# Minibinder variants against a GRF-type domain-containing protein from Oryza

A tryptophan in a loop is the most distinctive residue of this site on the target, a GRF-type domain-containing protein from Oryza. The rest of the site is a long helical face, with nearby strands and loops. The binder is a helical minibinder of 85 residues. None of these binders has been made or assayed, and all structures and binding effects are predictions.

Target sequence: MASSQSDGSSSYSQHSSRSSIPYRVGPFDYQPAVMCDCRVKAARWISWSPDNPSRRYFKCRNAREGGCGFYAWYDGPTTTFIREVLNDLRDAVWSARREKEGLVLAIQEERM

Starting binder sequence: MNKKLRKARRRALHILRKYKGTPVSDELISALENGLEMLEDIVENGSPEKVEDDAAEVLNKVLRFLYQYYGVSEEAEEAEEEAEQ

Structure prediction before any mutation:
Amino acid sequence: MASSQSDGSSSYSQHSSRSSIPYRVGPFDYQPAVMCDCRVKAARWISWSPDNPSRRYFKCRNAREGGCGFYAWYDGPTTTFIREVLNDLRDAVWSARREKEGLVLAIQEERM
Amino acid sequence: MNKKLRKARRRALHILRKYKGTPVSDELISALENGLEMLEDIVENGSPEKVEDDAAEVLNKVLRFLYQYYGVSEEAEEAEEEAEQ
């Protein structure tokens, strides 16, 4: 249960203001539903592999817990050229996030 | 293939590398995320023959943001790039 409410710092405000478009639809927020072999709504994920960047696919929601092997692509194949650009932007996003956290990582580097 | 897309990609990566290590704000992250989201939309909803031109436009939009974010003259960076050849 939540303890007493702390005064909202800027970070709480940032969360509720949505300064950017949400990164992704939740894996179950898509329509229409696609059912896996377990007869439950399959999760829809986004691949970021080099061969299939930004390519959405369905997988059994319980795959890590002994579900079924359901797996199907939602999007068609990405062209080679645009694949490189998508990978570059993805890498830039992750690099920027890591650089923003860089002070924490620098302190933790003592343990490496 | 698409010369405009190659130039935009090279220039954007150059700026990001040149200013690596400067403090990163949420504005930078949001701009990169918006660019990525626009590319995802192009792949999802665009036609194959237009996708490269549309991608170049997205990268040029990101590049223009990077110039303003880092306080860099677009003309000066282009002149530096040409002089290096």
């Amino acid at each position: 249960m939540a303890s007493s409410q702390s005064d909202g710092s800027s970070s709480y405000s940032q969360h509720s203001s949505r300064s950017s478009i949400p990164y992704r639809v939740g894996p179950f927020d898509y329509q229409p539903a696609v059912m896996c072999d377990c007869r439950v709504k399959a999760a829809r994920w986004i691949s970021w592999s080099p061969d299939n960047p930004s390519r959405r696919y369905f997988k059994c929601r319980n795959a890590r817990e002994g579900g079924c092997g359901f797996y199907a692509w939602y999007d068609g194949p990405t062209t080679t050229f645009i694949r490189e650009v998508l990978n570059d932007l993805r890498d830039a996003v992750w690099s920027a996030r890591r650089e923003k956290e860089g002070l924490v990582l620098a302190i933790q580097e003592e343990r490496m | 293939m698409n010369k405009k897309l190659r130039k935009a990609r090279r220039r954007a990566l150059h700026i990001l590398r040149k200013y690596k290590g400067t403090p990163v704000s949420d504005e930078l992250i949001s701009a990169l995320e918006n660019g990525l989201e626009m590319l995802e939309d192009i792949v999802e909803n665009g036609s194959p023959e237009k996708v490269e031109d549309d991608a170049a436009e997205v990268l040029n939009k990101v590049l223009r943001f990077l110039y303003q974010y880092y306080g860099v003259s677009e003309e000066a960076e282009e002149a530096e790039e040409e002089a290096e050849q």

At the start, the binder's first helix lies against target Phe81, Val85 and Asp88. Its second helix runs from target Lys100 past Trp48 to Arg56. Each variant adds mutations to the best design so far and is compared with it.

## N2V, L5F, R9K and L32W

Set against the starting design, the variant with N2V, L5F, R9K and L32W is predicted to bind less well. Originally, binder Asn2 and Leu5 meet target Phe81, binder Arg9 pairs with target Asp88, and binder Leu32 rests against target Ala92 and Val93. The new aromatic rings may crowd these surfaces, but the variant cannot be placed reliably and no mutation is isolated.

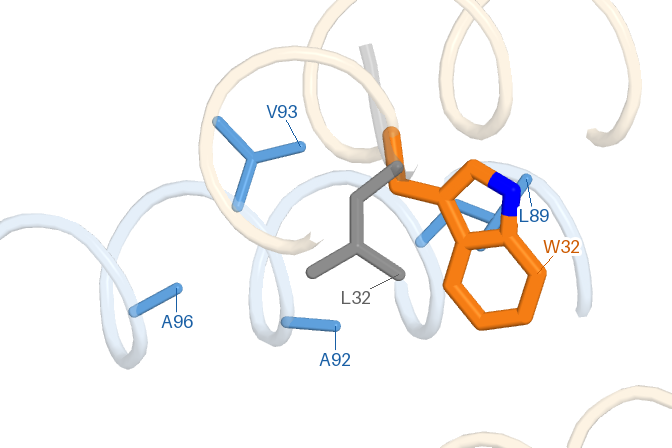
L32W laid onto the earlier design's pose near target Leu89, Ala92, Val93 and Ala96, with the old side chain gray, the new one orange and target residues blue. These views use one predicted model apiece and draw its polar contacts as dashes; the discussion ignores those that don't recur across predictions.

## N2Y

Our model suggests that N2Y leaves recognition of the target about the same. Binder Asn2 sits in the opening loop against target Phe81. Tyrosine could in principle stack there, but the pose is too uncertain to tell. Asn2 stays.

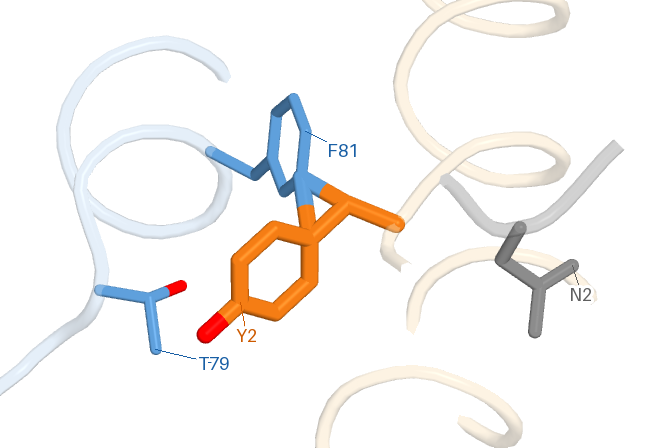
N2Y beside target Thr79 and Phe81.

## R9L and L36T

R9L with L36T appears, in the prediction, to impair binding. Leucine cannot keep binder Arg9's salt bridge to target Asp88. Threonine offers less nonpolar surface than binder Leu36, which lies against target Trp48 and Leu89. Either loss could matter, and no dependable pose separates them.

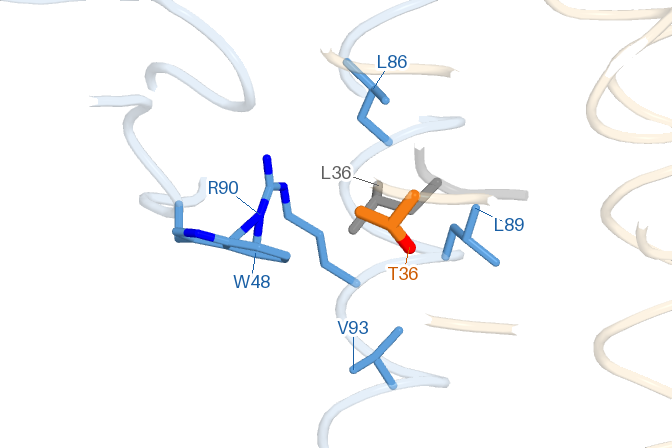
L36T among target Trp48, Leu86, Leu89, Arg90 and Val93.

## V24W and V43L

Introducing V24W and V43L lowers the predicted affinity. Binder Val24, in a loop, nestles against target Ala96, Glu99 and Lys100, while Val43 on the second helix only grazes target Ile82 and Leu86. Both replacements add bulk, so crowding is plausible, although their placement is unresolved.

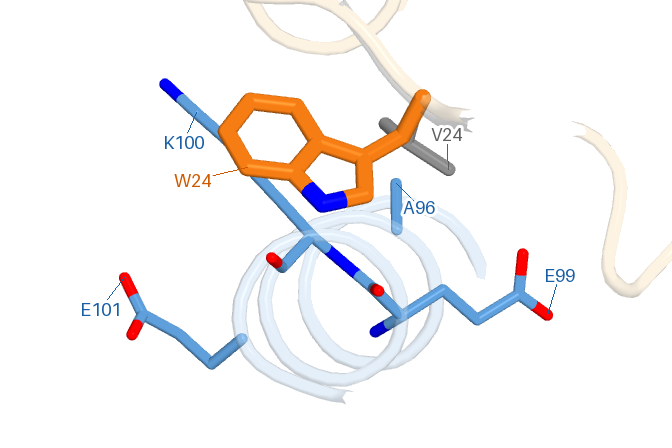
V24W laid onto the earlier design's pose near target Ala96, Glu99 and Lys100.

## V24E and I29Q

The V24E and I29Q variant is computed to bind more weakly than the starting design. Binder Val24 and Ile29 together cover target Ala96 and Lys100. Polar replacements probably suit that cover poorly, and glutamate may be repelled by target Glu99. Without a trustworthy pose, both ideas remain inferences.

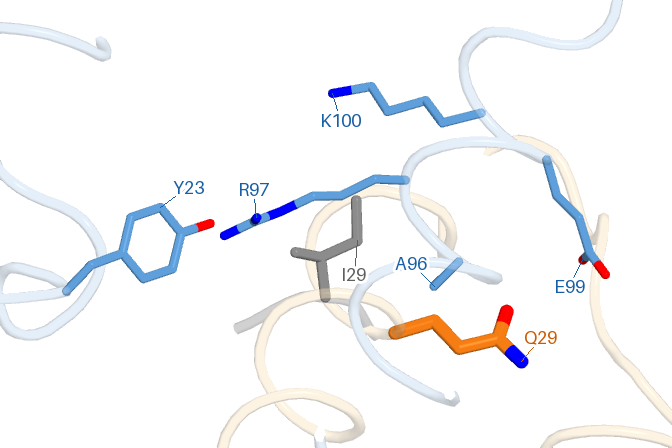
I29Q laid onto the earlier design's pose near target Ala96, Arg97 and Lys100.

## V24I and E37M

Our model suggests that V24I with E37M has little effect on recognition. Isoleucine keeps the branched, nonpolar character of binder Val24, and methionine could replace binder Glu37's contact with target Ile21. The new contacts are uncertain, and neither mutation is kept.

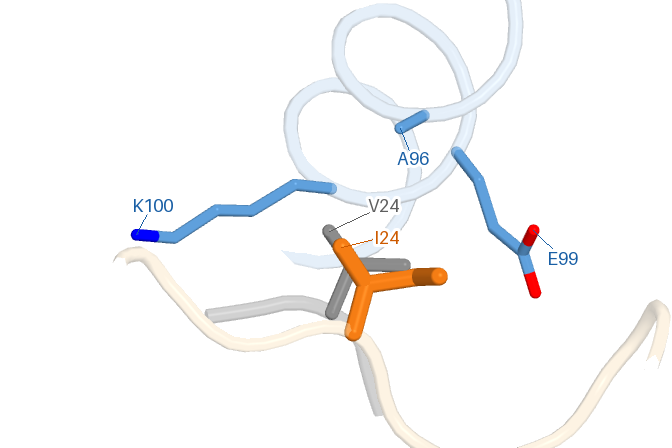
V24I beside target Ala96, Glu99 and Lys100.

## E37G

E37G appears to leave predicted binding essentially unchanged. Binder position 37 gives up target Ile21 and just brushes Ser20, while binder Leu5 loses target Val85. The glutamate seems to contribute little at this stage, but the starting design remains the best so far.

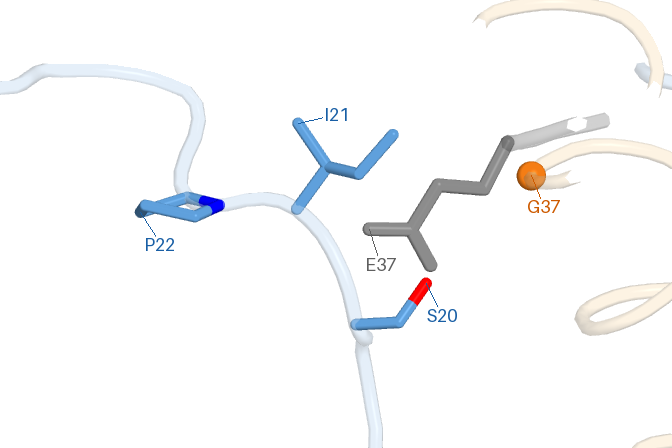
E37G near target Ser20, Ile21 and Pro22.

## E40T

Introducing E40T raises the predicted affinity by a large margin. On the binder's second helix, Glu40 lies against target Trp48 and Ser54, whereas threonine touches only Ser54. Elsewhere, binder Met1 reaches target Phe81 and binder Glu37 gains a salt bridge to target Arg24.

A likely explanation is that a long, charged side chain fits badly beside the tryptophan, and a short, neutral one lets the helix settle. E40T is carried forward.

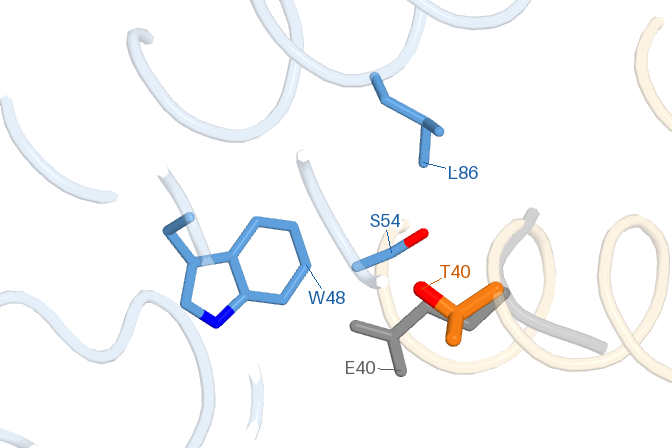
E40T with target Trp48, Ser54 and Leu86.

## L39A

Against the E40T design, the L39A variant is predicted to be the weaker binder. Binder Leu39 covers target Val85 and Leu86, but alanine only skims Leu86 and Leu89. Binder Leu59 picks up target Leu89, while contacts to target Phe81, Ile82 and Arg24 are lost elsewhere. This hydrophobic patch seems to need leucine's reach, so Leu39 stays.

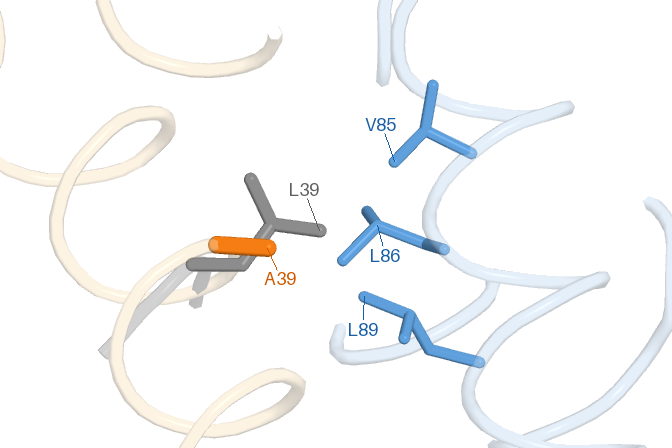
L39A facing target Val85, Leu86 and Leu89.

## M1F and A55W

Our model suggests that M1F with A55W severely hinders recognition. Binder Met1 touches target Phe81, and Ala55, on the third helix, lies at the edge of contact with target Ile82. A tryptophan may not fit in that space, but the variant has no reliable pose and M1F could share the blame.

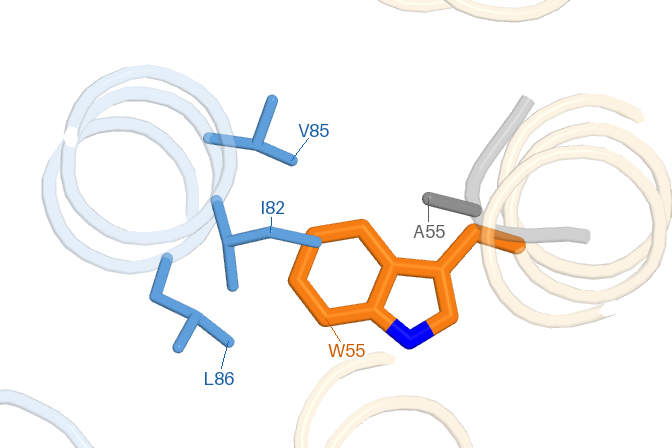
A55W near target Ile82, Val85 and Leu86.

## E44R and V51I

E44R with V51I appears to improve the modelled binding. Binder Glu44 forms a salt bridge with target Arg56 but sits close to the like-charged Asp75. Arginine reverses this, pairing with Asp75 while lying against the like-charged Arg56, and adds a hydrogen bond to the backbone of target Ser54. On the third helix, Ile51 reaches target Ile82, where valine has no steady contact.

Binder Thr40 also gains a hydrogen bond to target Ser54, and binder Leu39 and Leu59 reach target Leu89. Binder Glu37 loses its bridge to target Arg24. Either mutation could supply the gain, and both are carried forward.

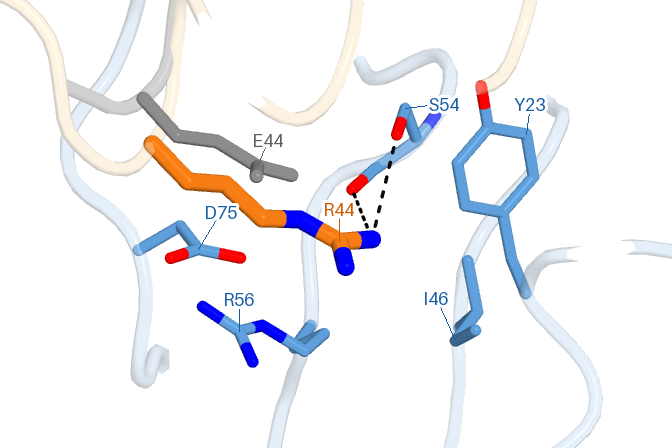
E44R among target Tyr23, Ser54, Arg56 and Asp75.

## R6N, R9K, L16F and L32N

Introducing R6N, R9K, L16F and L32N reduces the expected affinity. Binder Asn6 and Lys9 preserve the arginines' contacts with target Phe81, and Lys9 keeps the salt bridges to target Glu84 and Asp88. Binder Phe16 meets target Ala92 more fully than leucine does, but Asn32 largely withdraws from it, and binder Ile29 loses target Lys100. A polar group facing target Ala92 and Val93 is a plausible cause, though it is not tested alone.

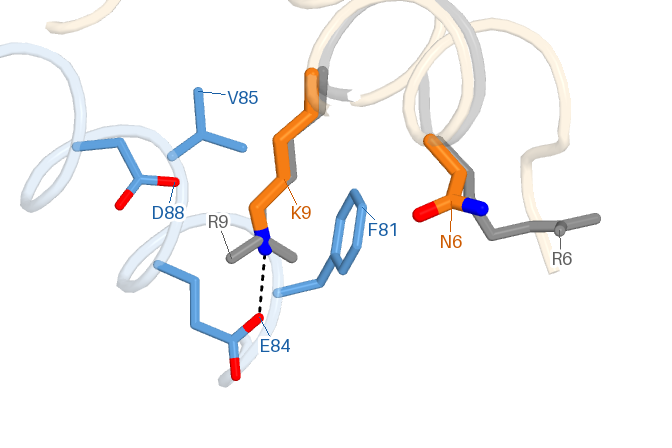
R9K and R6N with target Phe81, Glu84, Val85 and Asp88.

## R44Q, Q68G, A76K and E81A

The variant with R44Q, Q68G, A76K and E81A is predicted to bind better than the best design so far. Binder Gln44 gives up the salt bridge to target Asp75, keeps the Ser54 backbone hydrogen bond and the Arg56 contact, and adds a hydrogen bond to target Tyr23. A neutral amide may suit a spot where either charge meets a like-charged neighbor.

Binder Glu37 regains target Arg24 and binder Glu52 meets target Ile82, while Thr40's hydrogen bond and the recently gained Leu89 contacts disappear. Binder positions 68, 76 and 81 make no lasting target contact before or after, but could act through the fold or overall charge. All four mutations are carried forward, with the credit undivided.

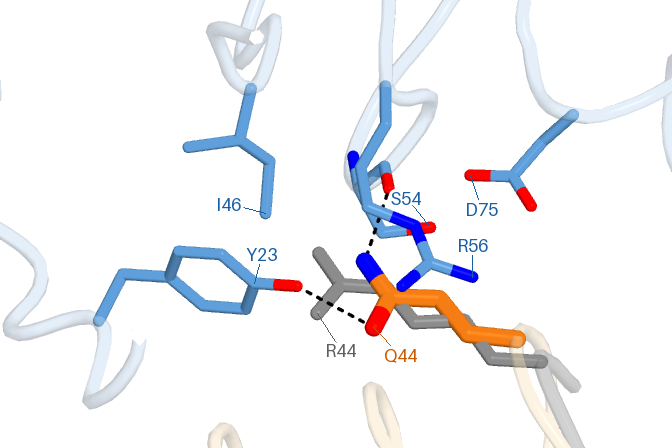
R44Q among target Tyr23, Ser54, Arg56 and Asp75.

## L13T and L36I

Our model suggests that L13T with L36I makes little difference to recognition. Binder Thr13 retains only a trace of leucine's contact with target Asp88. Binder Ile36 matches leucine's contacts with target Ile21, Trp48, Leu89 and Arg90, as suits a hydrophobic residue of equal size. Binder Thr40 and Gln44 gain packing against target Tyr23, but neither mutation is kept.

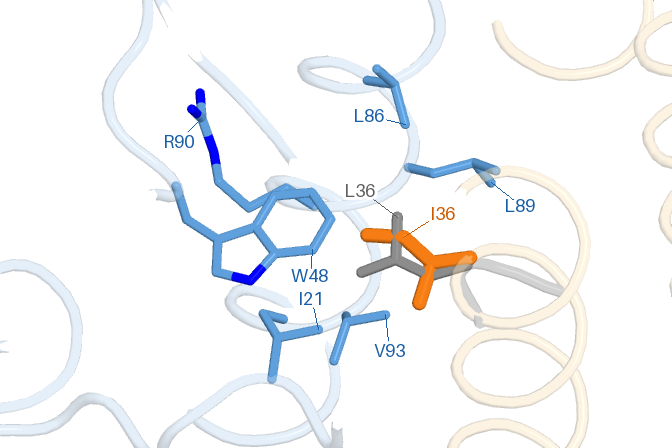
L36I among target Ile21, Trp48, Leu89 and Arg90.

## T22D

T22D appears to have no clear effect on predicted binding. Binder Thr22, in a loop, has only a glancing contact with target Glu99, and aspartate makes no steady contact. The position seems peripheral, and threonine stays.

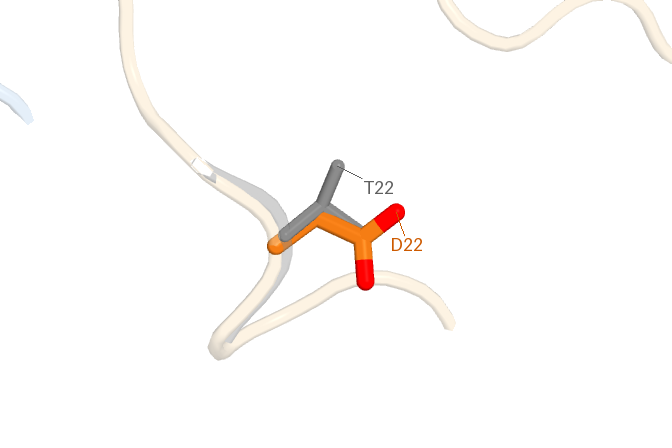
T22D, with no target residue close enough to be drawn.

## L59A

Introducing L59A keeps the predicted affinity about level. Alanine loses binder Leu59's contact with target Val85. Binder Arg6 and Arg9 also release target Phe81, which binder Glu52 now touches. Other binder residues, including Leu39, still cover Val85 and may make Leu59 dispensable. The mutation is not adopted.

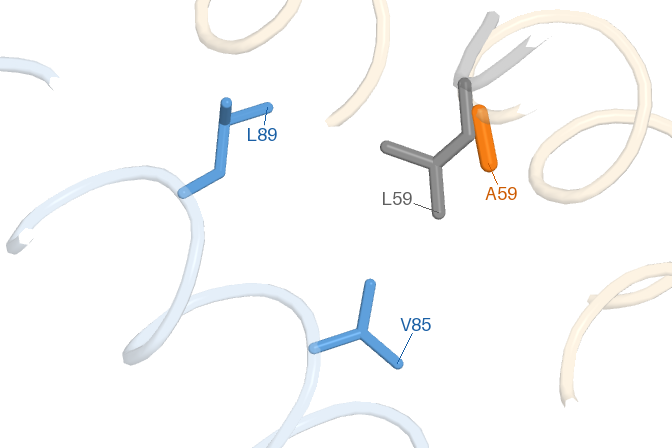
L59A near target Val85 and Leu89.

## T40I

Set against the best design so far, the T40I variant is computed to bind less well. Binder Thr40 touches target Ser54, while isoleucine also reaches Trp48, as the original glutamate does. Both larger residues fare worse than threonine, suggesting limited room here, though isoleucine also lacks a hydroxyl to offer Ser54. Thr40 stays.

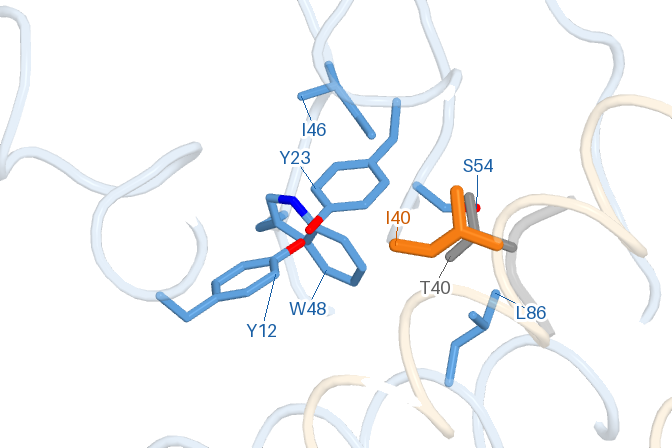
T40I among target Tyr23, Ile46, Trp48, Ser54 and Leu86.

## What the predictions favor

The best design overall carries E40T, E44Q, V51I, Q68G, A76K and E81A. It is predicted to bind far better than the starting design, and its interface is modelled with confidence.

Final binder sequence: MNKKLRKARRRALHILRKYKGTPVSDELISALENGLEMLTDIVQNGSPEKIEDDAAEVLNKVLRFLYGYYGVSEEKEEAEAEAEQ

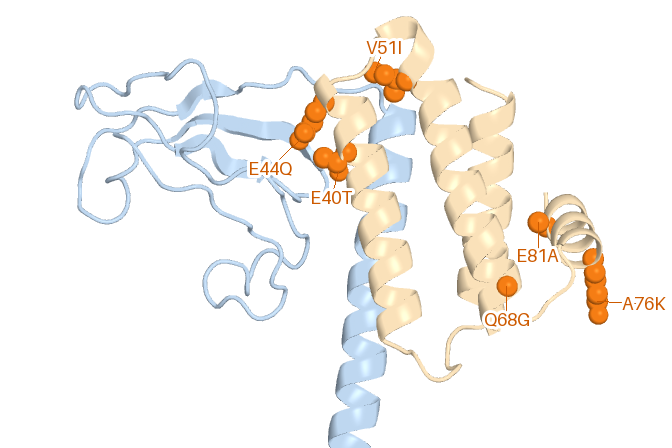
The whole final complex, with the target pale blue, the binder pale orange and side chains that differ from the start shown as orange spheres.

The predictions favor a binder whose second helix carries much of the interface. The clearest evidence, from single mutations, supports a small, neutral, polar threonine at binder position 40 beside target Ser54, and a full-sized hydrophobic residue at 39 over target Val85 and Leu86.

Combined mutations suggest leucine or isoleucine at binder position 36 against target Trp48 and Leu89, glutamine at 44 between target Arg56 and Asp75, and isoleucine at 51 against target Ile82. They also point to medium-sized aliphatic residues at binder positions 24, 29 and 32, along target Ala92 to Lys100.

Salt bridges flank this core in the final model, though their individual worth is not established. Binder Arg9 pairs with target Glu84 and Asp88, and binder Asp26 and Glu33 with target Lys100 and Arg97, respectively. Binder Glu37 and Asp41 both meet target Arg24. Binder positions 2, 22 and 59 appear tolerant of the changes tried.

The predictions argue against glutamate or isoleucine at binder position 40 and alanine at 39. Less directly, they discourage tryptophan at 24, 32 or 55, and polar replacements at 24, 29, 32 or 36.